The target was an MmcQ/YjbR family DNA-binding protein.

Target sequence: MNEMPPLLERIQAYAAGFEGAWPDNPWDHLDPVYKLANQRIFVFTGRTEDGGATVTVKLGKEAAEEAKLLPFVITAPYIGRHGWVMATVRNEAELDIVLPWIKRSYELVAPQPRSRPRARG

Starting nanobody, numbered sequentially along the chain: QVQLQESGGGLVQPGGSLRLSCAASGSTLEILSMGWYRQVPGKERELVATISISGRLNFADSARGRFTISRGNAKNTVYLQMNNLKPEDTAVYYCWSISTGDDAYATWGQGTQVTVSS

Structure prediction before any mutation:
């Protein structure tokens, strides 16, 4: 008996839990992207033919270069110039690395209030 | 912000043809993928055809051989040419896009009705 849900389902549940997150086209048989009300995507989800779970997220250019040193991570096709990476997750250790990246992507994509400049941190 | 504008729907006889178009607008955008879905009342939306930035095409079995999909010269417009239409093609046709600019966007159009009846 499998005690843990499939990795892709756990990734999707994590993405769905962010404030304001919405899956695109949940009746379409495609694995969803998760977006905010402003149409912006913070994570693409998918699968490989051999059962890996794919996760594409925005990390920013510097963090994306560091992430791509990992063997399960590549430059995201077409949008990699904007600091996006694609990871193929096949085990718990890779999942533990990627979940914080989904959170980072959400934070980078979500709007920020202008009444509190970050330089005063 | 991205908006999609659909056109070309209408009433047509069995065996006839229609050409749908969908134009993406907003700030400076690159369209990664566009496509068409359709929905019959009481049923789920289903894929009809997609075209990627690289020109790769995908068709539902029901559309293969009868429909073609293409991008316009400006790359922000997609066309669905529907030939040999059948009553089962009656549905609302929705344009969909994944696009990039300063971020990535997923956008649906409002839909256009296609009705195939004698």
């Amino acid at each position: 008996m499998n005690e843990m849900p499939p990795l892709l389902e756990r990734i999707q549940a994590y993405a769905a839990g962010f404030e304001g997150a919405w899956p695109d086209n949940p009746w379409d048989h495609l694995d969803p992207v998760y977006k905010l009300a402003n149409q912006r995507i913070f994570v693409f989800t998918g699968r490989t033919e051999d059962g890996g779970a794919t996760v594409t997220v925005k990390l920013g250019k510097e963090a994306a270069e560091e992430a791509k040193l990992l063997p399960f991570v590549i430059t995201a096709p077409y949008i990699g110039r904007h600091g996006w990476v694609m990871a193929t997750v096949r085990n718990e250790a890779e999942l533990d690395i990627v979940l914080p990246w989904i959170k980072r992507s959400y934070e980078l994509v979500a709007p920020q209030p202008r009444s509190r400049p970050r330089a005063r941190g | 912000q991205v908006q999609l504008q659909e056109s070309g729907g209408g009433l047509v006889q069995p065996g006839g043809s229609l050409r749908l178009s969908c134009a993406a607008s907003g700030s400076t955008l690159e369209i990664l993928s566009m496509g068409w879905y359709r929905q019959v009342p009481g049923k789920e939306r289903e894929l009809v055809a997609t075209i990627s930035i690289s020109g790769r095409l995908n068709f539902a079995d029901s559309a293969r051989g009868r429909f073609t999909i293409s991008r316009g010269n400006a790359k922000n417009t997609v066309y669905l040419q529907m030939n040999n239409l059948k009553p089962e093609d009656t549905a609302v046709y929705y344009c969909w896009s994944i696009s990039t600019g300063d971020d990535a966007y997923a956008t649906w159009g409002q839909g256009t009705q296609v009705t195939v009846s004698s």

Every structure described here, and every gain, loss or lack of change in binding, was computed rather than measured.

## Variant 1

We began with p.Ser54Gln in the nanobody's CDR2, plus p.Ile98Val and p.Asp102Phe in CDR3, which together were predicted to weaken binding greatly. In the starting design, our first template, Ile98 rested against target Phe44, while Ser54 only grazed target Tyr78 and Asp102 brushed target Lys58 and His82. The variant could not be placed reliably on the target, so the cause stayed unclear. The template stood.

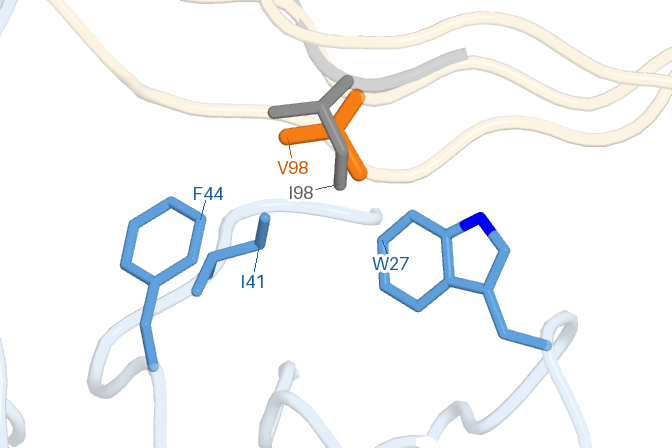
Nanobody mutation p.Ile98Val, with the old side chain in gray, the new one in orange, and target Trp27, Ile41 and Phe44 in blue. Throughout, dashed lines are the polar contacts of just the one model drawn; the text counts only contacts that most of the models share.

## Variant 2

Next came p.Leu32Pro in CDR1 with p.Trp96Leu and p.Ala106Ile in CDR3, a set predicted to weaken binding severely. Leu32 had leaned on target Tyr78, and Trp96 had skimmed target Asp24. Ala106 had touched target Ile41 while its backbone hydrogen-bonded to target Lys35 and Gln39. Proline restricts the backbone and may have distorted CDR1, but no dependable complex emerged to show this.

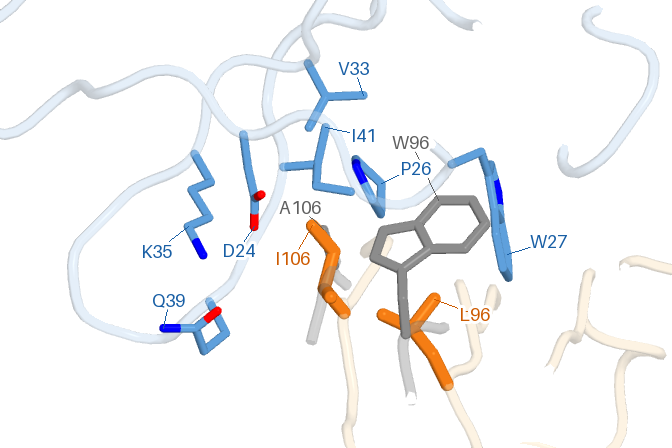
Mutations p.Ala106Ile and p.Trp96Leu beside target Asp24, Trp27, Lys35, Gln39 and Ile41.

## Variant 3

On its own, p.Tyr105Leu in CDR3 was predicted to weaken binding. The tyrosine had lain against target Gln39 and Arg40, whose long polar side chains can rest along a flat ring. Leucine may have suited that polar loop less well, although its own position remained uncertain.

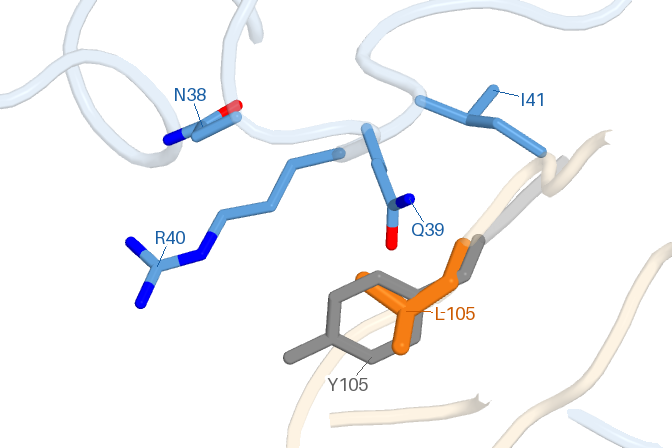
Mutation p.Tyr105Leu with target Asn38, Gln39, Arg40 and Ile41.

## Variant 4

Another lone CDR3 mutation, p.Ala106Leu, was predicted to weaken binding sharply. Alanine had sat close enough for its backbone to bond with target Lys35 and Gln39. Perhaps the loop, in this template, could not accommodate a larger side chain while holding those bonds. There was no trustworthy structure to check that against.

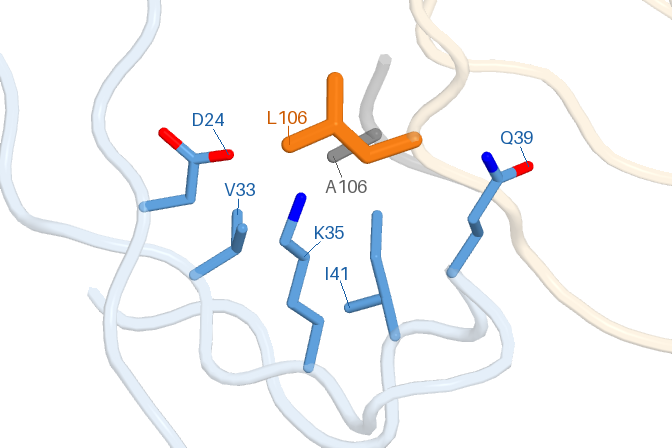
Mutation p.Ala106Leu among target Asp24, Val33, Lys35, Gln39 and Ile41.

## Variant 5

Combining p.Ser33Asp in CDR1 with p.Asp103Phe and p.Ala104Val in CDR3 was predicted to strengthen binding. Ser33 had lacked a steady partner, whereas Asp33 both hydrogen-bonded to target Trp27 and lay against it. Phe103 gave up the aspartate's salt bridge to target Lys58 but stayed against target Arg40. Val104 kept the backbone bond to target Ile41 and the packing with target Phe44 and Trp84, while trading its packing against Ile41 for target Ile79.

An aspartate can accept a hydrogen bond from tryptophan's ring NH, and valine brings more nonpolar surface to a hydrophobic pocket. Either could have helped, as could the new ring at 103. All three mutations entered the template.

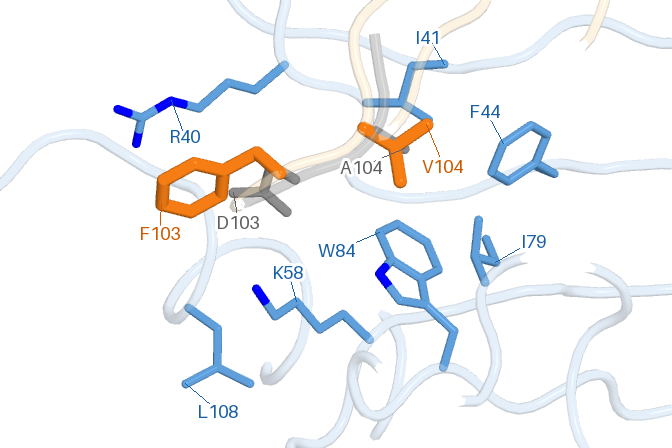
Mutations p.Ala104Val and p.Asp103Phe with target Arg40, Phe44, Lys58, Ile79 and Trp84.

## Variant 6

On that new template, p.Glu30Asp in CDR1, p.Ser54Val and p.Val104Trp were predicted to weaken binding greatly. No reliable arrangement was found, so we could reason only from the old contacts. Tryptophan was plausibly too large for valine's place among target Phe44, Ile79 and Trp84. Shortening Glu30 might also have strained its salt bridge with target Arg81.

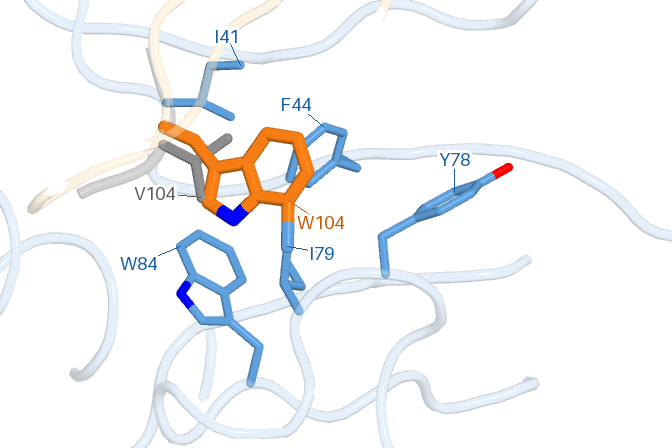
Mutation p.Val104Trp amid target Ile41, Phe44, Tyr78, Ile79 and Trp84.

## Variant 7

The trio p.Asp33Phe, p.Ile53Leu and p.Ala106Ile was predicted to weaken binding. Leu53, in CDR2, preserved the contact with target Tyr78. Ile106 spread onto target Asp24, Pro26 and Lys35, and nanobody Val104 regained packing with target Ile41. However, position 106 lost its backbone bond to Lys35, and Phe33 met target Trp27 without a hydrogen bond. The added packing apparently did not repay the lost polar interactions.

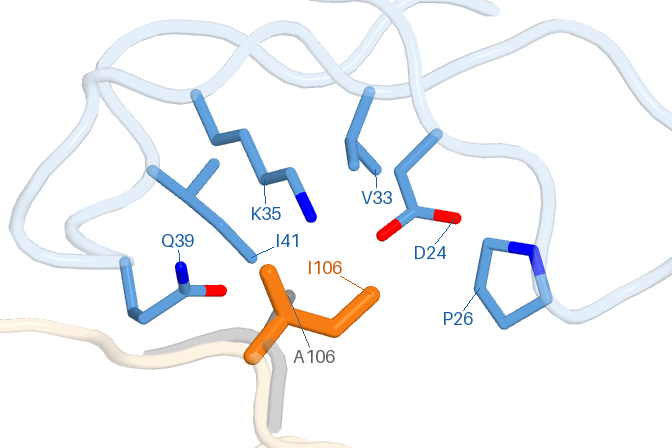
Mutation p.Ala106Ile near target Asp24, Pro26, Lys35, Gln39 and Ile41.

## Variant 8

With p.Glu30Ala, p.Phe103Val and p.Thr107Val, binding was predicted to weaken substantially. Alanine removed the charge that had paired with target Arg81, and valine at 103 removed the ring lying on target Arg40. Thr107, in CDR3, had only brushed target Gln39. Either loss could have mattered, but the variant's placement was too uncertain to tell.

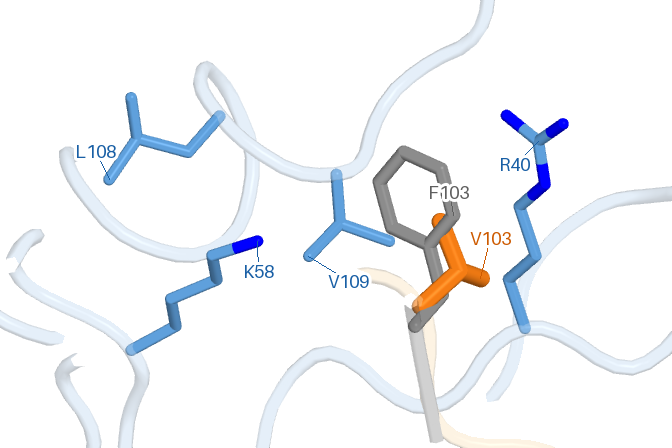
Mutation p.Phe103Val facing target Arg40, Lys58, Leu108 and Val109.

## Variant 9

A related set, p.Glu30Gly, p.Ser54Tyr and p.Phe103Tyr, was also predicted to weaken binding heavily. Glycine removed the bridge to target Arg81 and may have loosened CDR1. The tyrosines added bulk near target Tyr78 and a hydroxyl to the ring beside target Arg40. That hydroxyl could be costly if buried without a partner, though no credible complex was available to inspect.

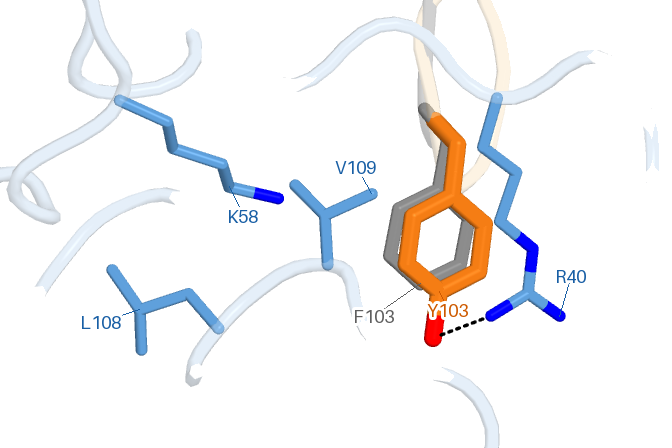
Mutation p.Phe103Tyr alongside target Arg40, Lys58, Leu108 and Val109.

## Variant 10

Within CDR3, p.Gly101Glu, p.Tyr105Phe and p.Ala106Ser were together predicted to weaken binding. The contacts did not explain it. Glu101 still just grazed target His82, Phe105 stayed on target Gln39 and Arg40, and Ser106 kept its backbone bonds while adding a hydrogen bond to target Asp24. Possible hidden costs included losing glycine's backbone freedom and stripping water from the serine hydroxyl.

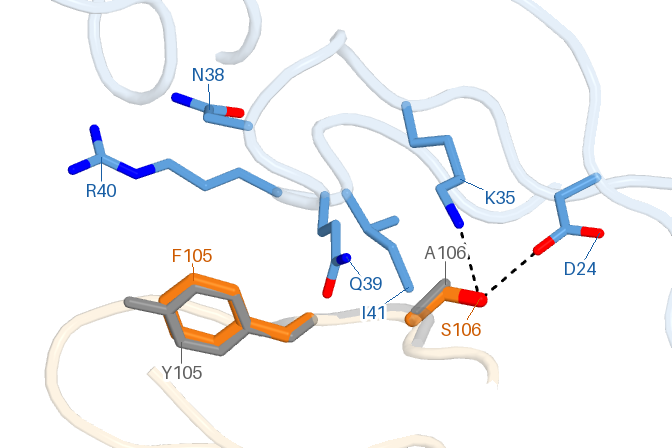
Mutations p.Ala106Ser and p.Tyr105Phe with target Asp24, Lys35, Gln39 and Arg40.

## Variant 11

In the same loop, p.Gly101Asn, p.Asp102His and p.Val104Ile were predicted to weaken binding. Yet Asn101 made a backbone bond to target His82, His102 retained the backbone bond to target Lys58, and Ile104 added packing against target Ile41. Nanobody Thr107 also settled onto target Gln39. Nothing there accounted for the decline, although isoleucine may have crowded the pocket, or the loop may again have missed its glycine.

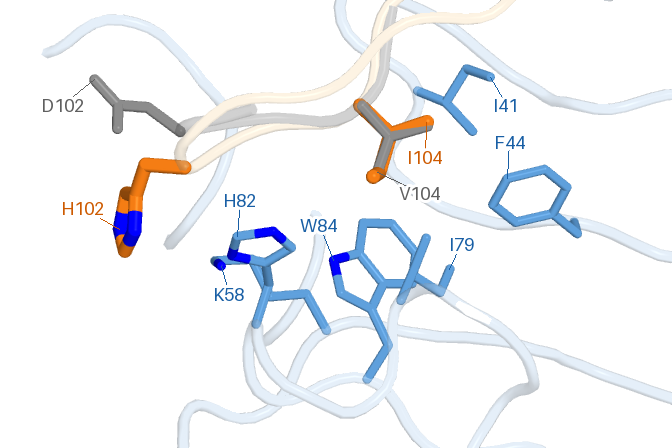
Mutations p.Val104Ile and p.Asp102His with target Ile41, Phe44, Lys58, His82 and Trp84.

## Variant 12

Tried alone, p.Ile98Val was predicted to strengthen binding. In this template Ile98 lay against target Trp27. Valine, shorter by a carbon, kept that contact and also reached target Pro26, while nanobody Thr107 came to rest on target Gln39. The smaller side chain probably let CDR3 seat more snugly. The mutation had been discarded in variant 1, with different companions and on a different background, but it now joined the template.

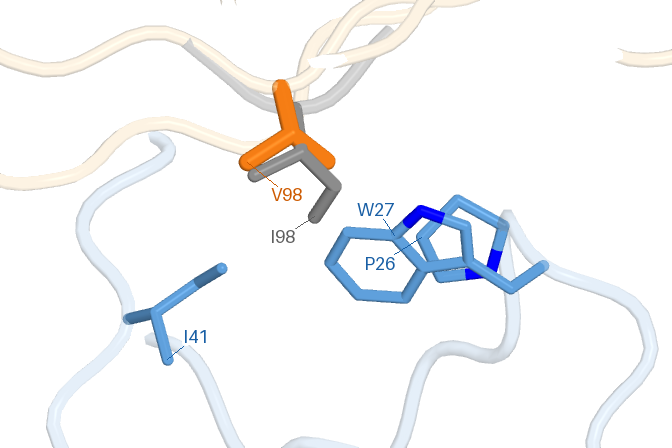
Mutation p.Ile98Val next to target Pro26, Trp27 and Ile41.

## Variant 13

Spanning the three CDRs, p.Glu30Ile, p.Asn58Tyr and p.Ala106Leu were predicted to strengthen binding. Tyr58 reached target His29, where asparagine had made no stable contact. Leu106 added packing with target Asp24, Pro26 and Lys35 and kept the backbone bonds to both target Lys35 and Gln39. Isoleucine in variant 7 had not managed that, perhaps because it branches closer to the backbone. Nanobody framework residue Leu47 also gained contact with target Trp27.

In exchange, position 30 lost its salt bridge to target Arg81, and nanobody Tyr37 and Gly101 lost hydrogen bonds to target Asp28 and His82, respectively. Given variant 4, either leucine's effect depended on its surroundings or its companions outweighed it. All three mutations were carried into the template.

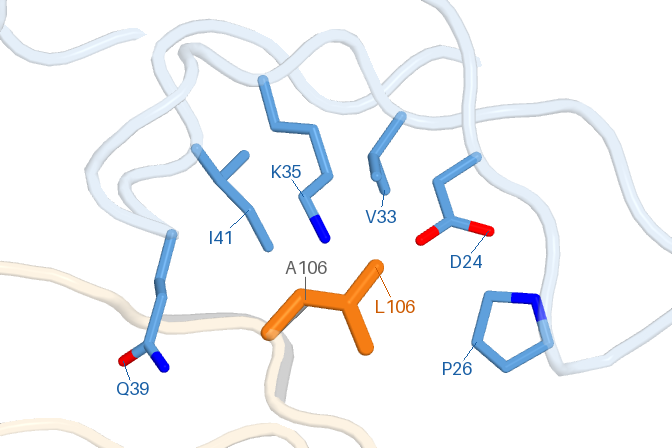
Mutation p.Ala106Leu with target Asp24, Pro26, Lys35, Gln39 and Ile41.

## Variant 14

Predicted binding stayed about level after p.Leu29Phe, p.Asp102Glu and p.Tyr105Thr. Position 29, in CDR1, had no lasting target contact in either form. Glu102 kept the bond to target Lys58, which ran through the backbone, and nanobody Gly101 recovered its bond to target His82. Thr105 still lay on target Gln39 and Arg40, suggesting that a small polar residue could stand in for the ring. The template was retained.

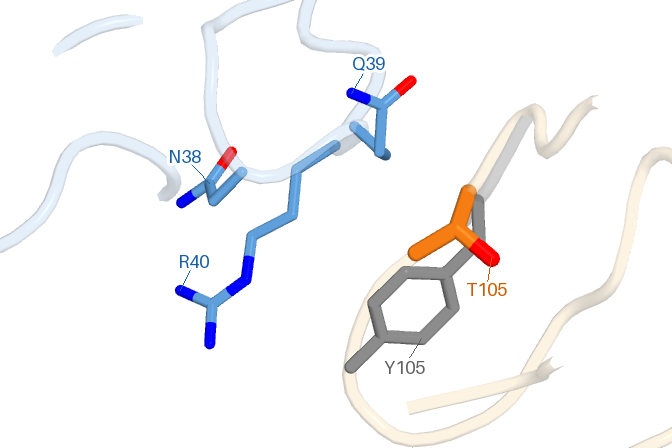
Mutation p.Tyr105Thr beside target Asn38, Gln39 and Arg40.

## Variant 15

Pairing p.Ser54Asp with the same p.Asp102Glu and p.Tyr105Thr was predicted to leave binding essentially unchanged. Asp54, like serine, hardly met target Tyr78. Positions 102 and 105 held their contacts, and nanobody Gly101 again bonded to target His82, while Thr107 slipped off target Gln39. These positions seemed to allow some variety, and the template stayed.

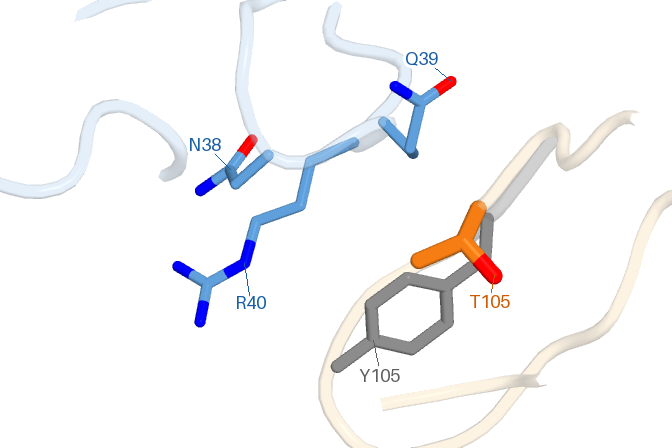
Target Asn38, Gln39 and Arg40 around mutation p.Tyr105Thr.

## Variant 16

The single mutation p.Asp33Met was predicted to weaken binding drastically. Methionine still lay against target Trp27, but the hydrogen bond was gone. Because nothing else was mutated, this was our clearest evidence that nonpolar contact alone was not enough at position 33, and it agreed with the phenylalanine in variant 7.

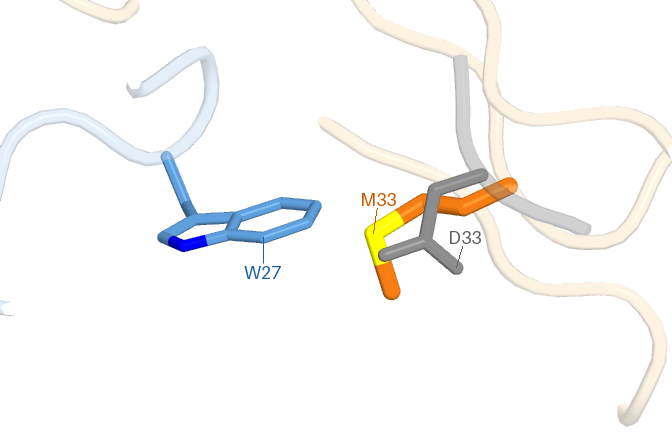
Mutation p.Asp33Met and target Trp27.

## Variant 17

Binding was predicted to weaken greatly with p.Thr50Asp in CDR2, p.Trp96Gly and the reversion p.Val98Ile. Trp96 had packed against target Pro26 and Trp27, and glycine left that surface uncovered. Ile98 still touched Trp27 and Asp50 newly grazed it, but nanobody Asp33 lost its hydrogen bond to it. Disruption around this target tryptophan was the likely cause, although no single mutation could be blamed.

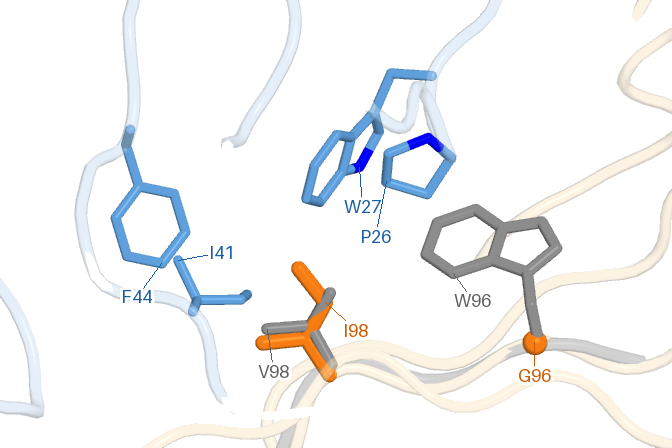
Mutations p.Val98Ile and p.Trp96Gly with target Pro26, Trp27, Ile41 and Phe44.

## Variant 18

Together, p.Asp33Leu, p.Thr50Val and p.Phe103Gln were predicted to weaken binding severely. The variant found no convincing position on the target. Leucine's side chain could not reproduce the hydrogen bond to target Trp27, and polar glutamine was probably a poor substitute for a ring that now touched target Val109 as well as Arg40. Thr50 had offered no steady contact to lose.

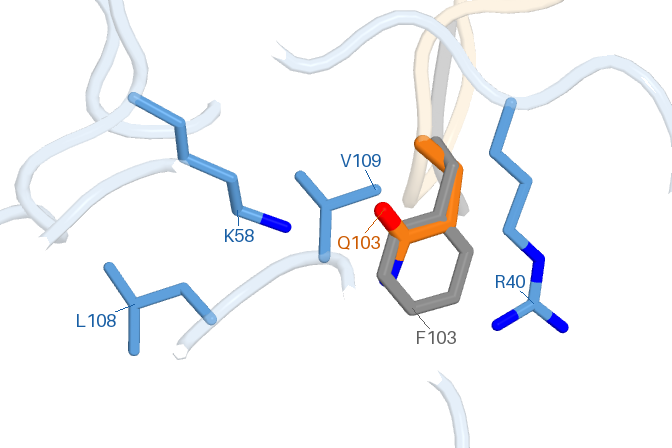
Mutation p.Phe103Gln near target Arg40, Lys58, Leu108 and Val109.

## Variant 19

The combination of p.Asp33Met, p.Phe103Ile and p.Val104Tyr was predicted to weaken binding by a wide margin. Its contacts could not be modelled with confidence, but variant 16 suggested that methionine alone could account for the drop. Removing the ring from target Arg40 and Val109, and pushing tyrosine toward target Phe44, Ile79 and Trp84, may have added to it.

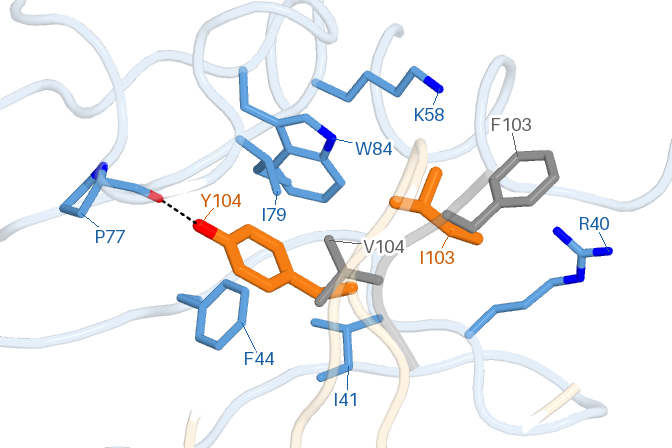
Mutations p.Val104Tyr and p.Phe103Ile with target Arg40, Phe44, Ile79 and Trp84.

## What the predictions favored

The best design was variant 13, predicted to bind far more strongly than the starting nanobody, with a confidently modelled interface. It carried p.Glu30Ile, p.Ser33Asp, p.Asn58Tyr, p.Ile98Val, p.Asp103Phe, p.Ala104Val and p.Ala106Leu.

Final sequence: QVQLQESGGGLVQPGGSLRLSCAASGSTLIILDMGWYRQVPGKERELVATISISGRLYFADSARGRFTISRGNAKNTVYLQMNNLKPEDTAVYYCWSVSTGDFVYLTWGQGTQVTVSS

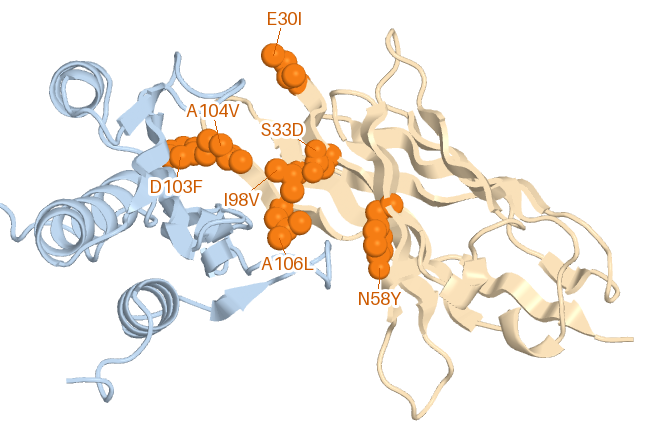
The whole final complex, with the target in pale blue, the nanobody in pale orange and the side chains that differ from the start as orange spheres.

So what did this target want? First, the predictions favored a CDR3 whose backbone bonded to target Lys35, Gln39, Ile41 and Lys58, with hydrophobic side chains of fitting size. That meant phenylalanine at 103 against target Arg40 and Val109, valine at 104 among target Phe44, Ile79 and Trp84, and, in the later background, leucine at 106. Each arrived with other mutations, so their individual contributions remained inferences.

Second, they favored surrounding the target loop from Pro26 to His29. The best-isolated preferences were a hydrogen-bonding aspartate at nanobody position 33 and a compact valine at 98, both against target Trp27. Nanobody Trp96, Tyr58 and framework residues Tyr37, Leu47 and Trp108 also met this loop. Elsewhere, nanobody Arg45 paired with target Asp24, and Leu32 and Ile53 covered target Tyr78.

Nanobody positions 29, 54, 102 and 105 tolerated some substitutions, and the starting salt bridges at 30 and 103 could be traded away. The predictions disfavored nonpolar residues at 33 and leucine at 105, along with combinations that enlarged 104 beyond valine or replaced Trp96, Gly101 or Phe103.